Editing an antibody Fv against 4a-hydroxytetrahydrobiopterin dehydratase

The target was 4a-hydroxytetrahydrobiopterin dehydratase from Flavobacteriales: MSTSKGWSEEQGRLRKELNFKNFEMAVDYINKVAQLAEQHNHHPKIINTYNQVNLELWTHDENAITELDWKLAKAIDELDVNFE

The starting Fv, with heavy (HC) and light (LC) chains each numbered sequentially, was: VH: EVQLQQSGAELVKPGASVKLSCKASGYTFTDHHMHWVKQRPGRGLEWIGRIRPSDGKTKYNLKFKSKATLTVDKPSSTAYMQLSSLTSEDSAVYYCARARRYFVHSPEYWGQGTTLTVSS VL: QAVVTQESALTTSPGETVTLTCRSSTGAIGPNIIANWVQEKPRHLFTGLIGGDDLRFPGVPARFSGSLIGNKAALTITGAQTEDEAIYFCALAHKGLIVFGGGTKLTVL

Here is the predicted structure of the unmutated complex.
């Protein structure tokens, strides 16, 4: 069972936590996020521990959240709907 | 209420410099980027650059990099733009525009504009 | 440097839906480009409408919406009002640099 929480705005970062049934599903999700990141030329911090994936988005040269982070977050959220 | 009060009209000679001001009120000055925009009479807009008030970090349109210098004074919540080596091409209305927090590329509130006339 | 192109003028009537478009000379507006919309009313009254492609700023009427359509950014006014008569500028941000379009004069008759 895959579960996710919405994006939280914490310390200048957008953060999202997802839990998957197993490691293979978590890695599949990471690969889809990576494809979006390349399309956007905007790359999240991705932390994976077994079935858990934590995403952090911010714009490095602004050291802050910008519109680019929100655009990528929206695209990533559409994966959540389609993945399940 | 967010307000951006710009300095009054300027009439200056070619070759001089001028420093335009934009006093912000109604919000936390250091939380929002400030943009500067040029408008020639009756025509479109040119983006000059932006400044992050918290640390003074700037980004400029390459066209204006040697013309404009953006600064801030945090205690007075005031943004400044200095224009150097003025020519008739610099005659325009200049605006400051505050971005929404976290939407640093999206000017939201605009000042009333400052008219600059460069005349010999 | 990119040129950002908008319709020079459009005419609509109260209650109609009108769409203003914005395109870049360098091609399609990809996901790494941010579109913004600004309204200019008489006496240099500028108001931001849309940021981040589709985020309506607080206080902007719900009839205004932003989107990306194929190669272009679009501002749609659903049910235009007479007070919407104004000049509308799009601005495209790429790598932190912003380029404004020439503006579209919208007439509401």
């Amino acid at each position: 069972m895959s579960t996710s929480k919405g994006w939280s705005e914490e310390q200048g970062r957008l953060r999202k936590e997802l839990n998957f049934k197993n490691f293979e599903m978590a890695v599949d999700y990471i690969n889809k996020v990576a494809q979006l990141a390349e399309q956007h030329n905007h790359h999240p911090k991705i932390i994976n521990t077994y079935n858990q994936v934590n995403l952090e988005l911010w714009t490095h040269d602004e050291n802050a959240i910008t519109e680019l982070d929100w655009k990528l977050a929206k695209a990533i959220d559409e994966l959540d709907v389609n993945f399940e | 209420e967010v307000q951006l009060q710009q300095s009054g009209a300027e009439l200056v000679k070619p070759g001089a410099s001028v420093k335009l001001s934009c006093k912000a009120s109604g919000y936390t000055f250091t939380d929002h980027h400030m943009h500067w925009v040029k408008q020639r009479p009756g025509r479109g807009l040119e983006w000059i650059g932006r400044i992050r008030p918290s640390d003074g970090k700037t980004k400029y349109n390459l066209k204006f990099k040697s013309k404009a210098t953006l600064t801030v004074d945090k205690p007075s919540s005031t943004a400044y733009m200095q224009l150097s080596s003025l020519t008739s091409e610099d005659s325009a209305v200049y605006y400051c525009a505050r971005a929404r927090r976290y939407f640093v590329h999206s000017p939201e509130y605009w000042g009333q504009g400052t008219t600059l006339t460069v005349s010999s | 440097q990119a040129v950002v192109t908008q319709e020079s003028a459009l005419t609509t009537s109260p209650g109609e839906t009108v769409t203003l478009t914005c395109r870049s000379s360098t091609g399609a507006i990809g996901p790494n480009i941010i579109a913004n919309w600004v309204q200019e009313k008489p006496r240099h009254l500028f108001t931001g409408l849309i940021g981040g492609d589709d985020l309506r700023f607080p206080g902007v009427p719900a009839r205004f919406s932003g989107s990306l359509i194929g190669n272009k950014a679009a501002l749609t006014i659903t049910g235009a009002q007479t007070e919407d008569e104004a000049i509308y500028f799009c601005a495209l941000a790429h790598k932190g640099l912003i380029v404004f379009g020439g503006g579209t004069k919208l007439t509401v008759l």

All structures and effects on binding described here were predicted computationally, not measured at the bench.

1. Carrying LC G30Y/D53Y, the Fv was predicted to bind less well than the starting design, which remained the incumbent. LC D53 in CDR-L2 had formed a salt bridge with target K71, a lysine that LC G30 in CDR-L1 only grazed. The variant could not be placed reliably, so the lost charge, the added bulk or both could have been responsible.

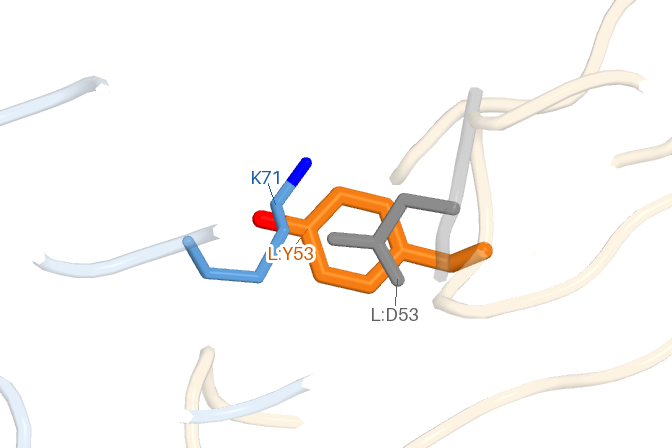
LC D53Y beside target K71, with the old side chain gray, the new one orange and the target blue. These views use one predicted model apiece and draw its polar contacts as dashes; the description keeps to bonds found in a majority of the models.

2. When LC G30T went in, predicted affinity rose, and this variant became the incumbent. Threonine made hardly any contact with target K71, just like glycine, but neighboring LC P31 gained packing against target Q39. The branched side chain may have helped by restricting the conformation of CDR-L1.

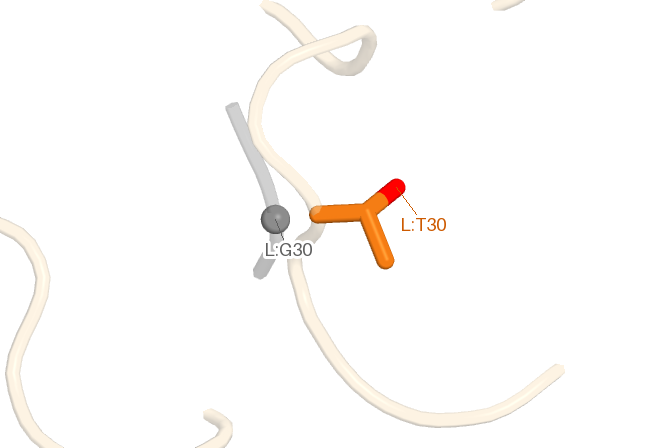
The LC G30T site, with no target residue near enough to be shown.

3. HC K59R was best read as a neutral edit for modelled binding, and it was not kept. This CDR-H2 lysine had paired with target D61 in the starting design but had no persistent partner in the incumbent. Arginine formed a salt bridge with target E62, perhaps too exposed to solvent to add much.

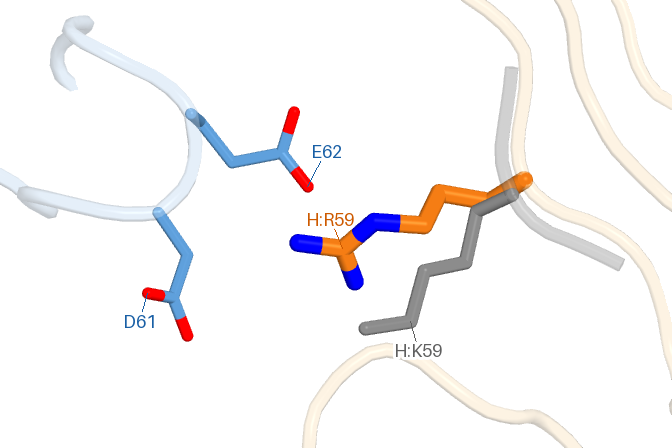
HC K59R with target D61 and E62.

4. With HC K59S, the Fv was about level with the incumbent in predicted binding, so lysine stayed. Serine only brushed target E62, while HC K57 gained a salt bridge to that glutamate and HC H105 packed against target T66. A long, positive side chain seemed dispensable at HC position 59.

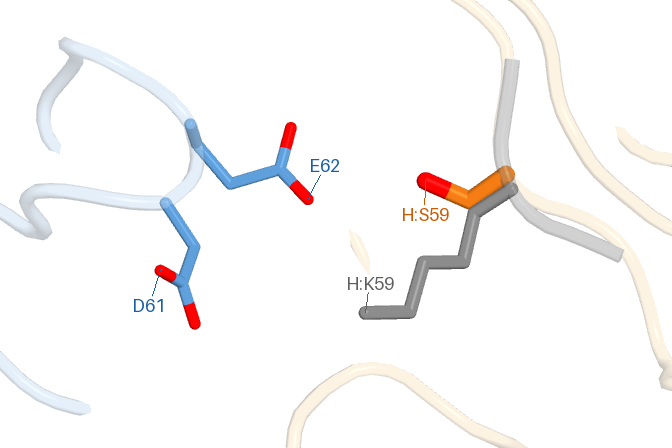
HC K59S with target D61 and E62.

5. Putting HC H105F into CDR-H3 raised computed affinity, and the edit was carried forward. Histidine had packed against target E67 and hydrogen-bonded to it through both backbone and side chain. Phenylalanine kept the backbone bond and spread its packing across target E62, T66, E67 and L68. Nearby, HC Y102 lost hydrogen bonds to target E9 and E67, while it and HC F103 gained contacts with target W70. Broader nonpolar burial plausibly outweighed the lost polar bonds.

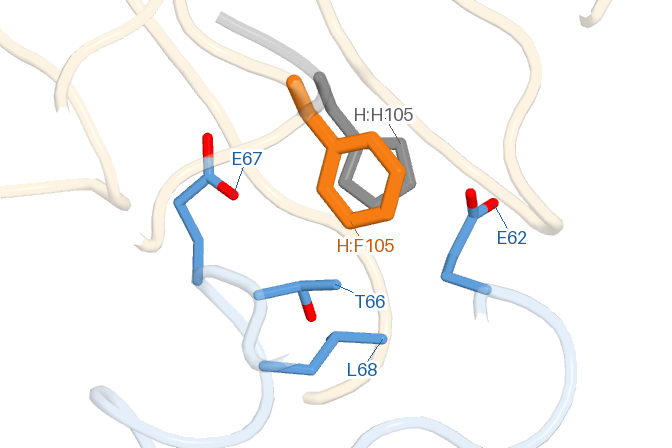
HC H105F among target E62, T66, E67 and L68.

6. LC G52L amounted to a neutral edit in the prediction and was set aside. Glycine at this CDR-L2 position had scarcely reached target E67, whereas leucine lay against both E67 and K71. There was evidently room for a larger residue, but filling it brought no clear benefit.

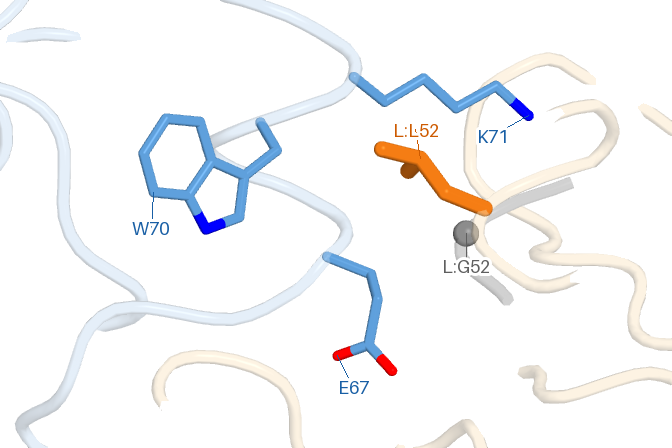
LC G52L with target E67, W70 and K71.

7. Carrying HC F103H/S106H, the Fv was severely impaired in predicted binding, and the incumbent stood. HC F103 had rested against target E67 and W70, and HC S106 had held E67 through backbone and side-chain hydrogen bonds. No dependable pose emerged for the variant. A more polar ring at the first site or crowding at the second could have disrupted CDR-H3, but the pair did not separate these effects.

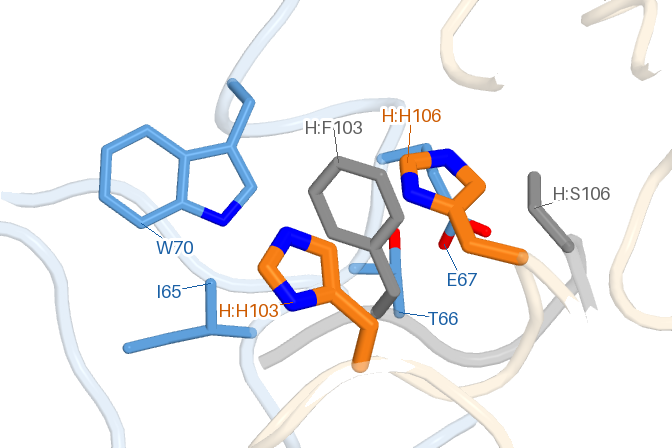
HC F103H/S106H laid onto the earlier design's pose, with target I65, T66, E67 and W70.

8. When HC K59R/R100Y and LC G52L went in together, predicted affinity rose, and all three were kept. LC L52 packed against target E67, while neither HC position had a lasting target contact before or after. CDR-H3 contacts shifted nonetheless: HC R101 gained a salt bridge to target E9, and HC Y102 traded its packing and backbone bond with target W70 for hydrogen bonds to E9 and W70. HC F105 lost its packing against target T66. The earlier neutrality of HC K59R and LC G52L pointed toward HC R100Y or a combined effect, without isolating either.

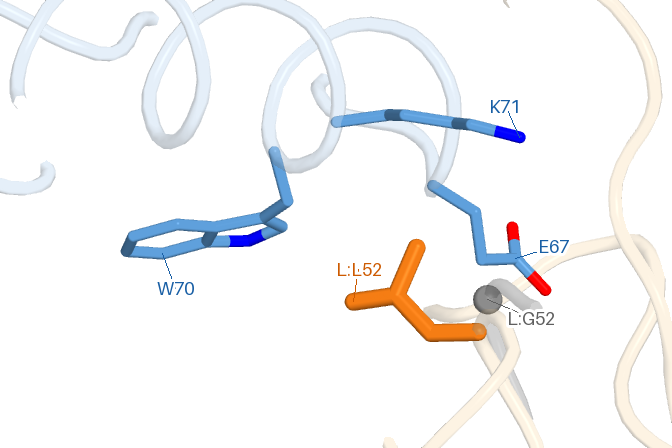
LC G52L, one of this variant's edits, with target E67, W70 and K71.

9. LC N32V counted as neutral for computed binding and was not retained. Asparagine and valine both packed against target H40, suggesting that this CDR-L1 contact did not depend on the amide.

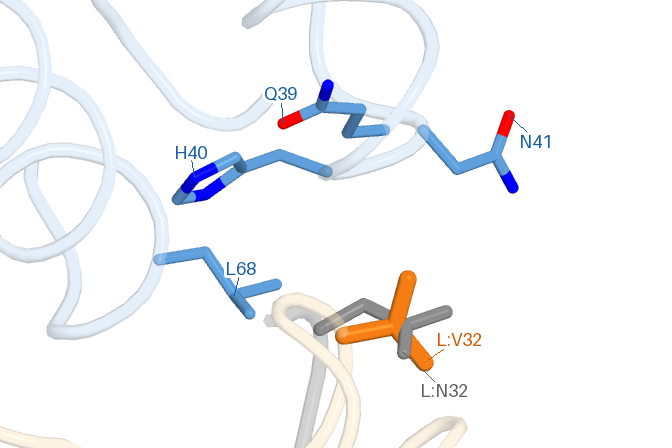
LC N32V with target Q39, H40, N41 and L68.

10. With the reversion HC R59K, the Fv was essentially unchanged in predicted binding, and arginine remained. Neither residue engaged the target consistently, which argued against arginine having driven the gain in variant 8.

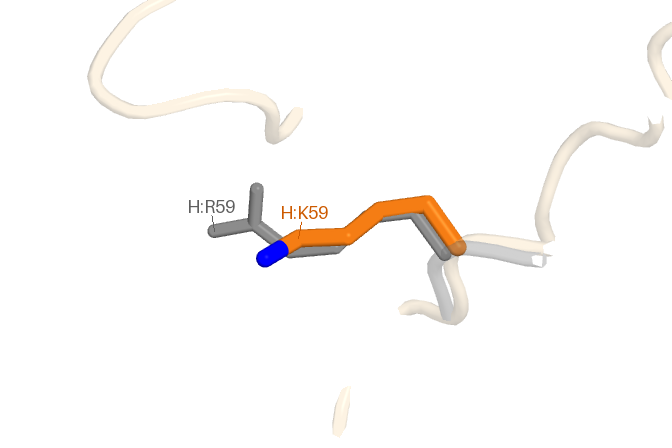
The HC R59K site, with no target residue near enough to be shown.

11. Introducing HC H33N with LC H94G raised modelled affinity and gave a new incumbent. HC H33 in CDR-H1 had by then only a marginal contact with target E62, and asparagine made no stable one. LC position 94 in CDR-L3 had no steady partner as either residue. Elsewhere, HC R59 gained a hydrogen bond to the target D61 backbone and a salt bridge to E62, and LC I34 gained packing against target K71. The smaller residues may have let adjacent loops settle closer, though neither edit could be credited alone.

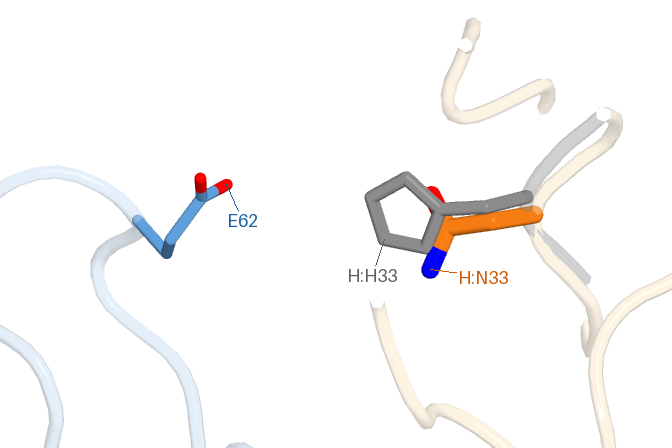
HC H33N with target E62.

12. HC F105E was a major downgrade to predicted binding and was rejected. Glutamate preserved the backbone bond and packing with target E67 but lost target L68. HC R101 lost its salt bridge to target E9, and HC Y102 its packing on target E9 and I65. New contacts from HC R52 to target E62 and from HC F103 to target I65 and E67 did not compensate. The likely costs were lost hydrophobic cover and a negative charge placed beside another.

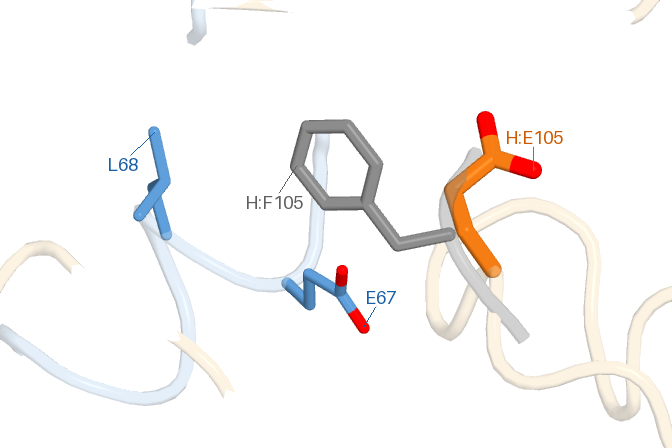
HC F105E with target E67 and L68.

13. Carrying HC Y100Q, the Fv was predicted to bind far more weakly than the incumbent, so tyrosine stayed. Neither residue held a steady target contact, so direct contacts did not explain the drop. Hydrogen bonds from HC R59 to the target D61 backbone and from HC Y102 to target W70 disappeared. The aromatic ring may have supported CDR-H3 in a way that glutamine, and perhaps the original arginine, could not.

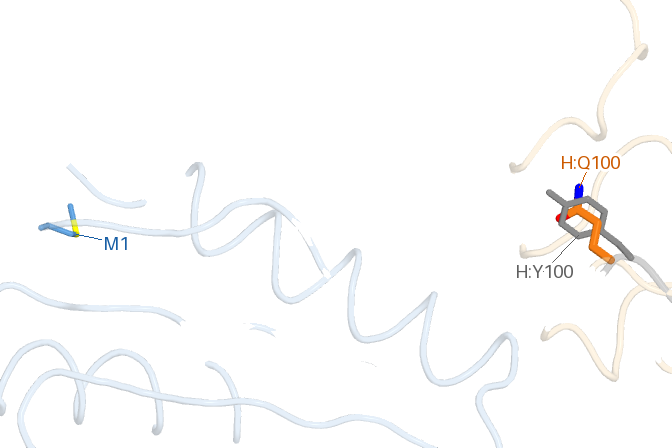
HC Y100Q with target M1.

14. When HC S106R went in, computed affinity fell sharply, and the edit was discarded. Serine had bonded to target E67 through both backbone and hydroxyl, whereas the arginine variant yielded no trustworthy pose. Despite its complementary charge, arginine was probably too large for the site, a reading also consistent with the histidine in variant 7.

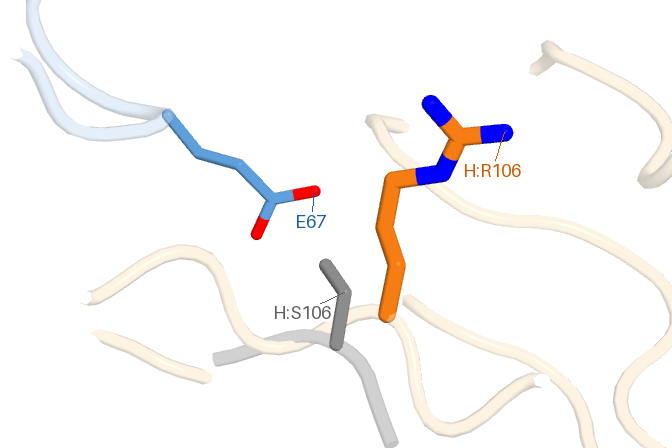
HC S106R with target E67.

15. LC I34V came out as a neutral edit for predicted binding, and the incumbent was retained. Isoleucine in CDR-L1 had packed against target E67, L68 and K71. Valine kept only the E67 contact, while LC L52 gained packing against target W70, possibly offsetting the loss.

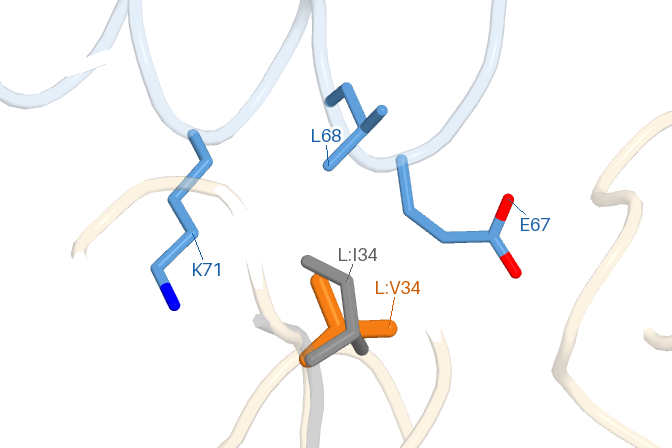
LC I34V with target E67, L68 and K71.

The best design overall was variant 11, carrying HC H33N/K59R/R100Y/H105F and LC G30T/G52L/H94G. It had a confidently modelled interface and was predicted to bind far better than the start. Its sequence was: VH: EVQLQQSGAELVKPGASVKLSCKASGYTFTDHNMHWVKQRPGRGLEWIGRIRPSDGKTRYNLKFKSKATLTVDKPSSTAYMQLSSLTSEDSAVYYCARAYRYFVFSPEYWGQGTTLTVSS VL: QAVVTQESALTTSPGETVTLTCRSSTGAITPNIIANWVQEKPRHLFTGLIGLDDLRFPGVPARFSGSLIGNKAALTITGAQTEDEAIYFCALAGKGLIVFGGGTKLTVL

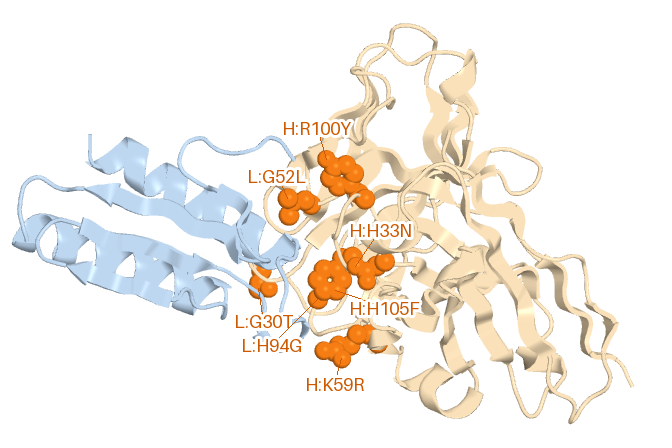
The final complex, with the target pale blue, the binder pale orange and side chains that differ from the start as orange spheres.

Taken together, the predictions favored a binder that wrapped CDR-H3 around target E67, using backbone hydrogen bonds from HC V104, F105 and S106 and a small hydroxyl side chain at HC 106. Aromatic residues surrounded this center, with HC F105 against target L68, HC F103 against target W70, and HC Y102 reaching target E9, I65 and W70. Tyrosine was also preferred at HC 100, apparently as indirect support.

At the edges, the favored design matched charges: HC R50 and R59 paired with target E62, HC R101 with target E9, and LC D53 and D54 with target K71 and K74. Threonine was preferred to glycine at LC 30, while HC 59 and LC 32, 34 and 52 tolerated the substitutions tried, even when contacts came or went. The predictions argued against an acid at HC 105, bulk at HC 106 and glutamine at HC 100, and, less certainly because they were tested only in pairs, against histidine at HC 103 and tyrosine at LC 30 or 53.